Side-chain swaps in a minibinder against a pyridoxamine 5'-phosphate oxidase domain protein

The target is a pyridoxamine 5'-phosphate oxidase N-terminal domain-containing protein from Pseudomonadota: MVSTNTVFDAFIQTHRWAVLTHLKRGGAPASSMVAYAVEGNSIVVSTPGKTFKRRAMERDPRVNLCVINNREPFNFVSIEGTVTIETERLEDSTRRVFENIEAVGYAVPENLGQWLKASDRVILRIAPKHFHGVIRSV

The starting binder, 72 residues long, is the first baseline: SKLTKEQKKLILEFRKIYFSGDEKKLEKFLEKNKKKILKLLAEHGIPIGDDEEMFDYFIEYMFYLYQKYIMN

Here is the predicted structure of the unmutated complex.
């Protein structure tokens, strides 16, 4: 369970795409589209390890993850939280992310451990703190 | 759907520099090859803007092209 709001939690648990916003040096926001998965009461995202955004998130770990339904009625849950960067034991978290996006054409690599090293992956673990959103029935 | 010989060489050189651990050398490589990388990505449906997030996208999608066309 990620959120005590059961409507928000159900939406987060059944979706896979989000806009991740981090803070650049000087405080300006920057956003990117990411795939995510729920793991326990946290949210995980895979990204390459030597990026400007990784360094920015080490400097200021405040993030927003806005989970979206990218079709009508464009429901969303905006998640304010903090990020921790994980560099070891990445296979389970990474598999969860790939399994969420497998239906749209992203297969889990046959040798996941090799892929993780060959692509220098890290896991961004987001600890949620505050939630808001709009969930409309169809 | 395919990489030219020059594009494959560029991706392999990117990986060599990336895994060297020298972050300054990586930034210099990405800046030096900015136009070639932008062209490569645009030809594969990944046109990106010229801003400070550009290098993170270079890194992400150079790994993606490696996995898709070279590793497999």
């Amino acid at each position: 369970m990620v959120s005590t709001n059961t409507v928000f939690d159900a939406f987060i648990q059944t979706h896979r795409w989000a806009v991740l916003t981090h803070l650049k040096r000087g405080g300006a926001p920057a956003s990117s589209m990411v795939a995510y998965a729920v793991e326990g009461n946290s949210i995980v995202v895979s990204t390459p390890g030597k990026t400007f955004k990784r360094r920015a998130m080490e400097r200021d770990p405040r993030v927003n993850l806005c989970v979206i339904n990218n079709r009508e009625p464009f429901n969303f849950v905006s998640i304010e939280g903090t990020v921790t960067i994980e560099t070891e034991r990445l296979e389970d978290s990474t598999r969860r992310v790939f399994e969420n996006i497998e239906a749209v054409g992203y297969a889990v690599p046959e040798n996941l451990g090799q892929w993780l090293k060959a692509s220098d992956r890290v896991i961004l673990r987001i600890a949620p703190k505050h939630f808001h959103g709009v969930i409309r029935s169809v | 759907s395919k990489l030219t010989k020059e594009q494959k060489k560029l991706i392999l050189e990117f990986r060599k520099i990336y895994f060297s651990g020298d972050e300054k050398k990586l930034e210099k490589f990405l800046e030096k090859n900015k136009k070639k990388i932008l062209k490569l990505l645009a030809e594969h449906g990944i046109p990106i803007g010229d801003d400070e997030e550009m290098f993170d996208y270079f890194i992400e999608y150079m790994f993606y092209l490696y996995q898709k066309y070279i590793m497999n």

The target site includes a stretch from P48 to R55, another from Q114 to D120, and strand residues K24 and A30. The binder meets it with three helices. Each variant is built from and compared with the baseline, the best design so far. All structures and binding effects here, however believable, are computed rather than measured.

1. What does E to D at position 53, in helix 3, do? Result: The variant scores level with the baseline and is not kept. The glutamate rests against target A30, while the shorter aspartate only grazes target K24 and A30, so that packing seems to matter little.

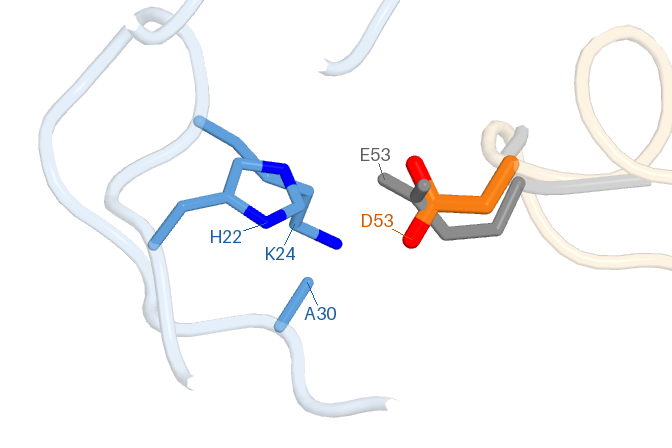
E to D at position 53 near target H22, K24 and A30, with the old side chain gray, the new one orange and target residues blue. Dashes in these pictures mark polar contacts in a single prediction; the text goes by what most predictions agree on, which may be fewer bonds.

2. How does E to I at position 27, in helix 2, fare? Result: Predicted binding is about the same, and the baseline stays. Isoleucine keeps the contact with target F52 but gives up a salt bridge to target R55, suggesting that the bridge is dispensable.

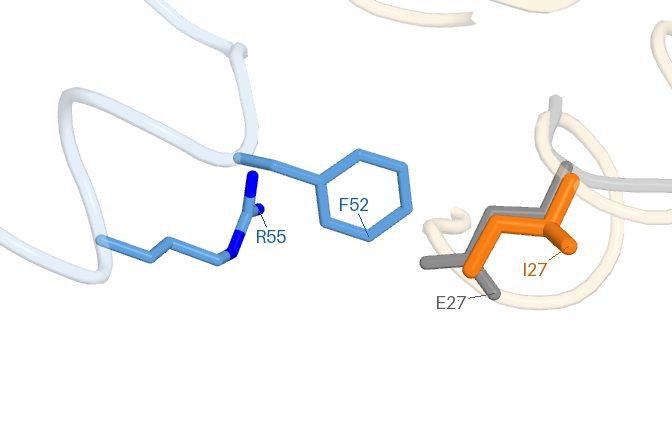
E to I at position 27, with target F52 and R55.

3. What follows from F to P at position 19, in helix 1? Result: The variant is predicted to bind worse. The phenylalanine lies against target D120, whereas the proline variant cannot be placed reliably. Proline lacks a backbone NH and may disturb the helix.

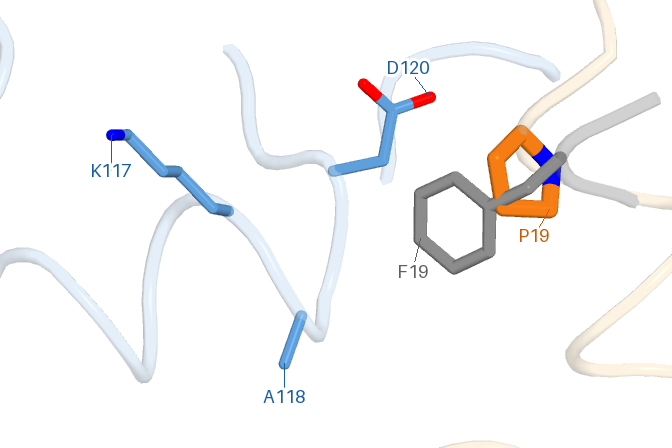
F to P at position 19, with target K117, A118 and D120.

4. What about E to K at position 60 together with Q to A at position 67? Result: This helix 3 pair scores below the baseline. Binder E60 touches target P48 and binder Q67 touches target W115, but their replacements' contacts are uncertain. Neither swap can be blamed individually.

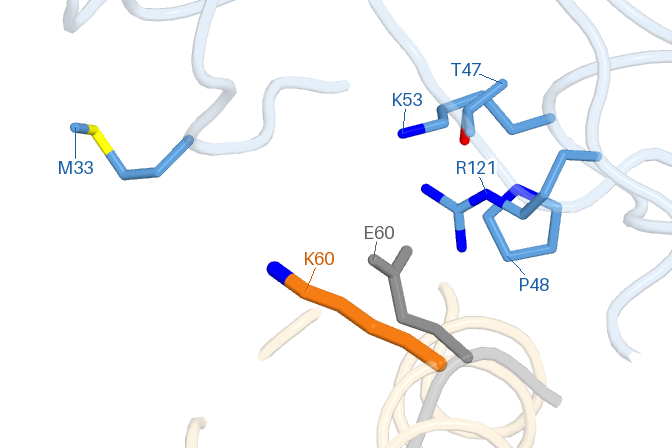
E to K at position 60, with target M33, T47, P48, K53 and R121.

5. What is the effect of K to D at position 5, in helix 1? Result: The variant scores about even, so the lysine stays. Neither side chain holds a contact with the target, which probably explains why reversing the charge is tolerated.

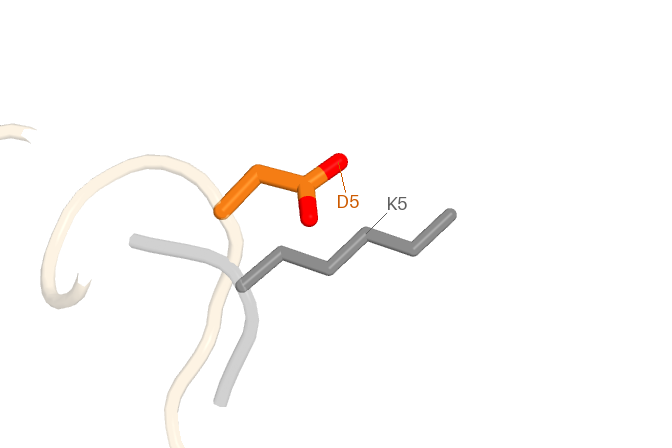
K to D at position 5, with no target residue close enough to draw.

6. What does E to F at position 23, in helix 2, do? Result: The swap is predicted to stabilize the complex and enters the baseline. A salt bridge to target R55 gives way to packing against target T51, F52 and R55. Covering this patch with a ring appears to be worth more than the charge pair.

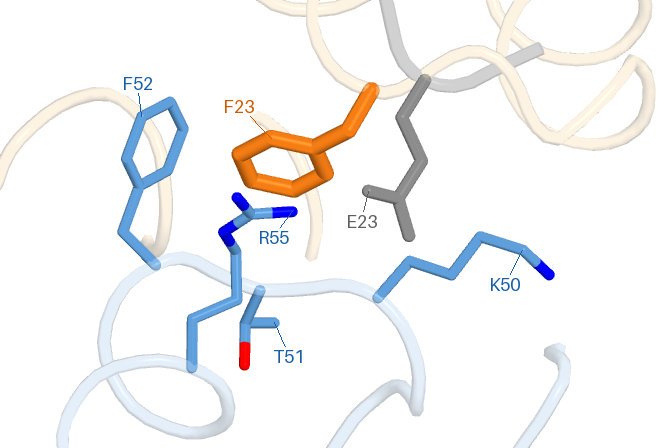
E to F at position 23, with target K50, T51, F52 and R55.

7. How do D to L at position 56 and F to Y at position 63, both in helix 3, fare together? Result: The variant scores far below the baseline, and its placement is unreliable. Binder D56 packs against target T51 and F52 and hydrogen-bonds to the backbone of target F52 and K53. Binder F63 touches target P48, A118 and S119. A leucine side chain cannot make those hydrogen bonds, though either swap could contribute.

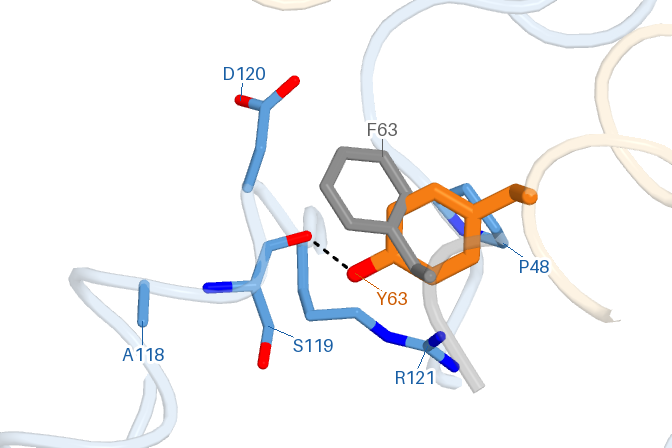
F to Y at position 63, with target P48, A118, S119, D120 and R121.

8. What follows from L to K at position 38, in helix 2? Result: Predicted binding hardly changes, and the baseline stands. Neither residue steadily engages the target, so the added charge presumably sits clear of the interface.

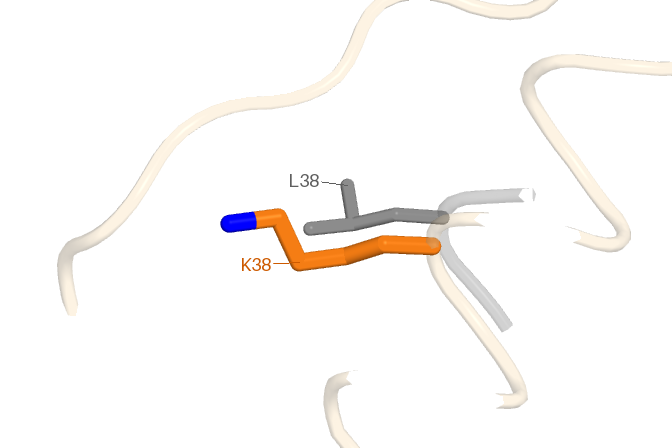
L to K at position 38, with no target residue close enough to draw.

9. What about Y to W at position 18, in helix 1? Result: The swap is predicted to destabilize the complex greatly. The tyrosine lies against target K50 and D120, hydrogen-bonding to D120 and to the target backbone at G49 and K50. No dependable arrangement emerges for tryptophan, which is bulkier, lacks the hydroxyl and probably cannot reproduce this network.

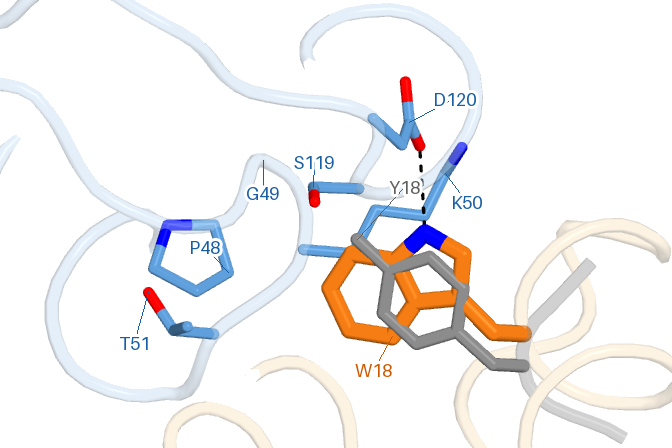
Y to W at position 18, with target P48, G49, K50, T51, S119 and D120.

10. What does F to Y at position 63 do alone? Result: It scores below the baseline. The ring keeps target S119 but loses target P48 and A118, and binder M71 parts from target Q114 and A118. A hydroxyl seems ill suited to this largely nonpolar spot. Variant 7 falls further, implying that its swap at position 56 carries a cost too.

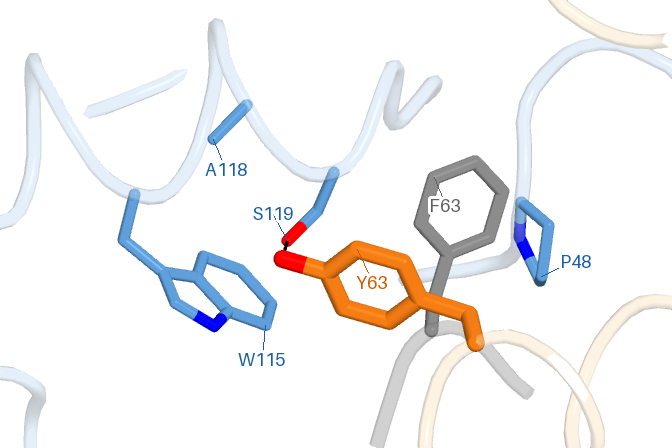
F to Y at position 63, with target P48, W115, A118 and S119.

11. How does Y to W at position 18 fare alongside F to Q at position 63? Result: The pair is predicted to bind worse. Tryptophan touches target P48, K50 and D120 without the tyrosine's hydrogen bonds, and glutamine only skims target A118 and S119. Binder F19 gains target A118, while binder E60 loses a salt bridge to target R121. The contacts do not clearly explain why the drop is smaller than with tryptophan alone.

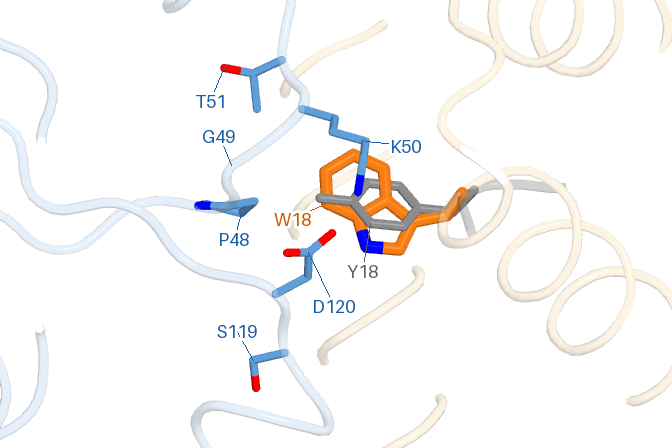
Y to W at position 18, with target P48, G49, K50, T51, S119 and D120.

12. What is the effect of E to N at position 27? Result: The variant scores below the baseline. The glutamate leans on target F52, which asparagine scarcely reaches. Since isoleucine keeps that contact and is tolerated in variant 2, packing seems more important here than charge.

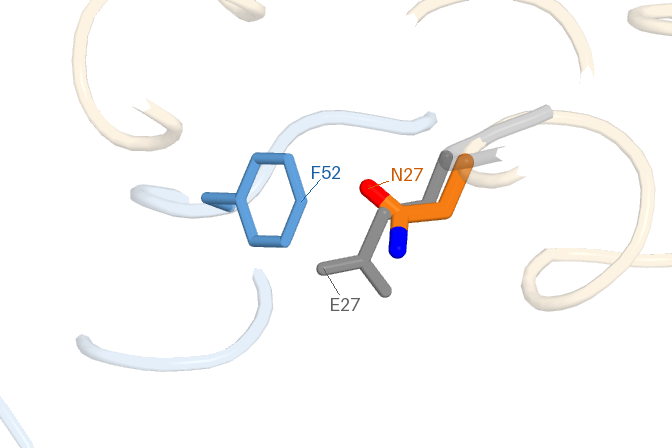
E to N at position 27, with target F52.

13. What follows from I to V at position 48, in a loop, plus Q to I at position 67? Result: The variant scores far above the baseline and replaces it. Binder position 48 has no stable target contact before or after. At 67, isoleucine keeps the packing against target W115 and drops a hydrogen bond to target S119. Binder E52 trades its salt bridge with target K24 for contact with target F52. A nonpolar neighbor plausibly suits W115, but neither swap is tested alone.

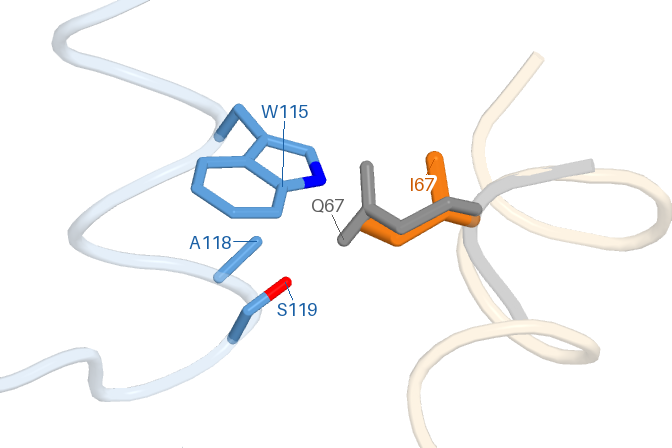
Q to I at position 67, with target W115, A118 and S119.

14. What about Y to D at position 64, in helix 3? Result: The swap is predicted to destabilize the complex. Neither residue has a lasting target contact, yet binder E52 loses target F52. The effect may be indirect, as aspartate is a poor helix former.

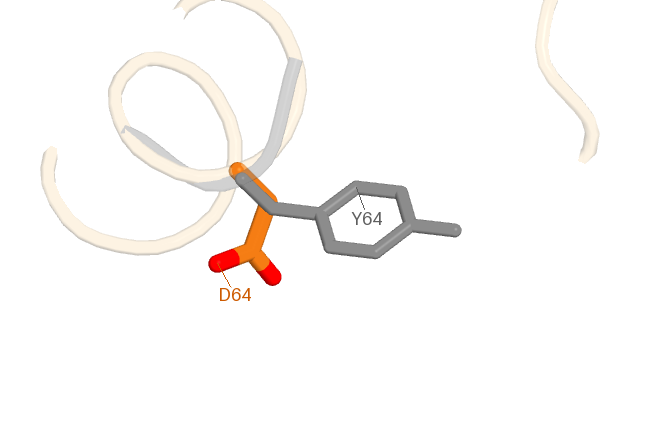
Y to D at position 64, with no target residue close enough to draw.

15. What does F to E at position 23 do in this baseline? Result: The reversal is predicted to bind far worse. Binder E23 and E27 regain salt bridges to target R55, but the ring's packing against target K50, T51, F52 and R55 disappears. Binder Y18 also loses its hydrogen bond to target G49, and binder E52 and E53 lose packing. Charge pairing again seems a poor substitute for the ring.

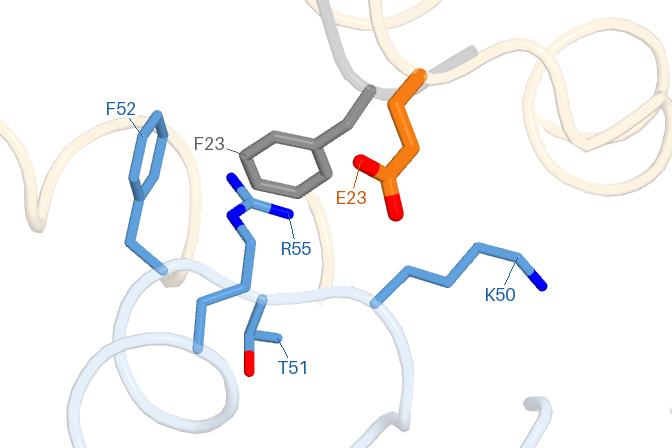
F to E at position 23, with target K50, T51, F52 and R55.

16. How does F to M at position 58, in helix 3, fare? Result: It scores below the baseline. Neither side chain consistently meets the target, but binder E52 shifts from target F52 back to target K24, and binder E53 leaves target A30. The ring may support the binder's own fold.

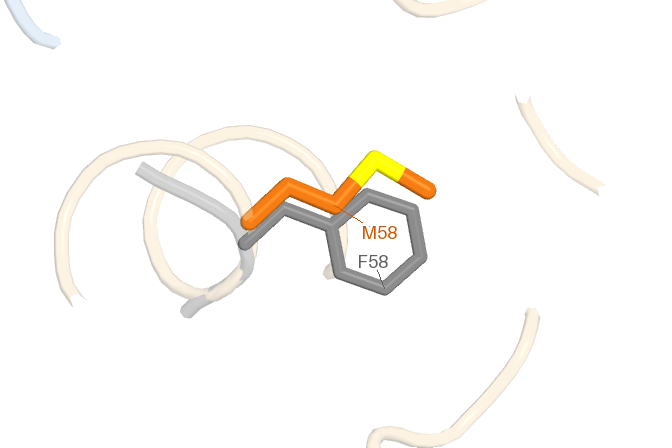
F to M at position 58, with no target residue close enough to draw.

17. What is the effect of F to L at position 63? Result: The variant is predicted to bind better and becomes the baseline. Leucine retains only target P48, while binder I67 takes over target A118 and S119. Binder F23, I59 and E60 lose contacts with target K50, P48 and R121, respectively. A smaller, still nonpolar side chain may let I67 settle closer, outweighing those losses.

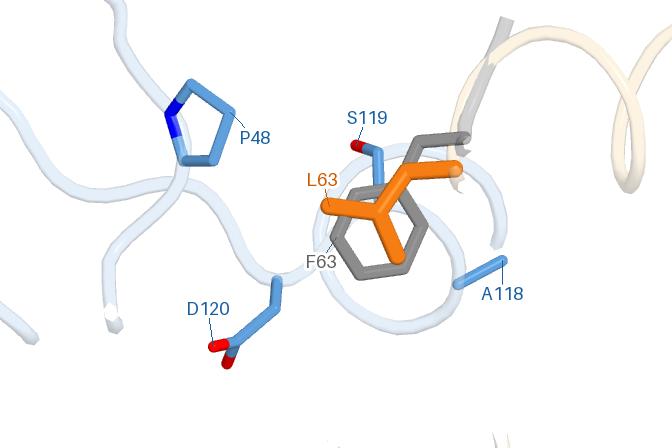
F to L at position 63, with target P48, A118, S119 and D120.

18. What follows from Y to Q at position 18? Result: The variant scores far below the baseline. Glutamine merely brushes target K50 and D120, where tyrosine packs and hydrogen-bonds. Other contacts rearrange without compensating, with binder F19 leaving target D120 and gaining a backbone hydrogen bond to target K50. Polarity without tyrosine's shape and reach appears insufficient.

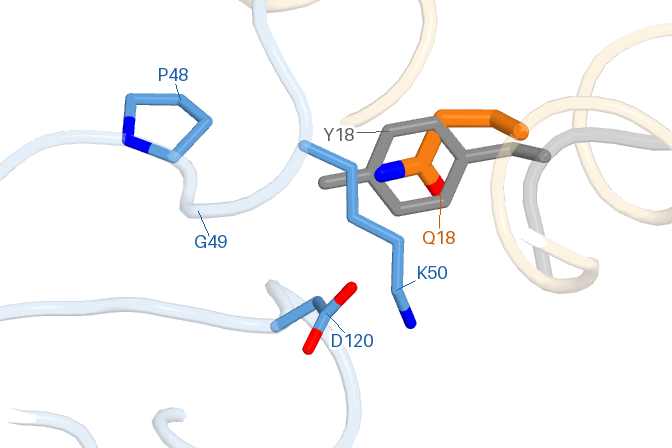
Y to Q at position 18, with target P48, G49, K50 and D120.

The best design is variant 17, which scores far above the start and has a confidently predicted interface. It carries E to F at position 23, I to V at position 48, F to L at position 63 and Q to I at position 67.

Its sequence is: SKLTKEQKKLILEFRKIYFSGDFKKLEKFLEKNKKKILKLLAEHGIPVGDDEEMFDYFIEYMLYLYIKYIMN

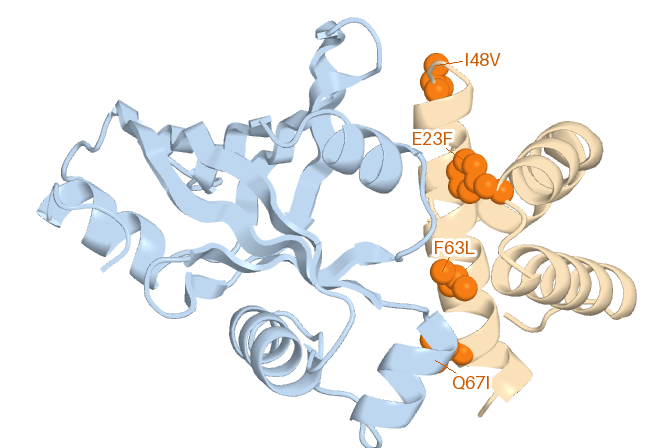
The final complex, with the target pale blue, the binder pale orange and side chains that differ from the start as orange spheres.

The predictions favor a binder that combines specific hydrogen bonds with nonpolar packing. For the bonds, they favor tyrosine at binder position 18, facing target K50 and D120, and probably aspartate at 56, facing the target backbone at F52 and K53. For packing, they favor phenylalanine at 23 over target T51, F52 and R55, a side chain at 27 that reaches target F52, and leucine at 63 against target P48. Isoleucine at 67 against target W115, A118 and S119 also looks favorable, though it is tested only with valine at 48.

They disfavor tryptophan or glutamine at binder position 18, proline at 19, glutamate at 23, asparagine at 27 and tyrosine at 63. They also favor keeping binder F58 and Y64 over the replacements tried, even though neither ring steadily touches the target.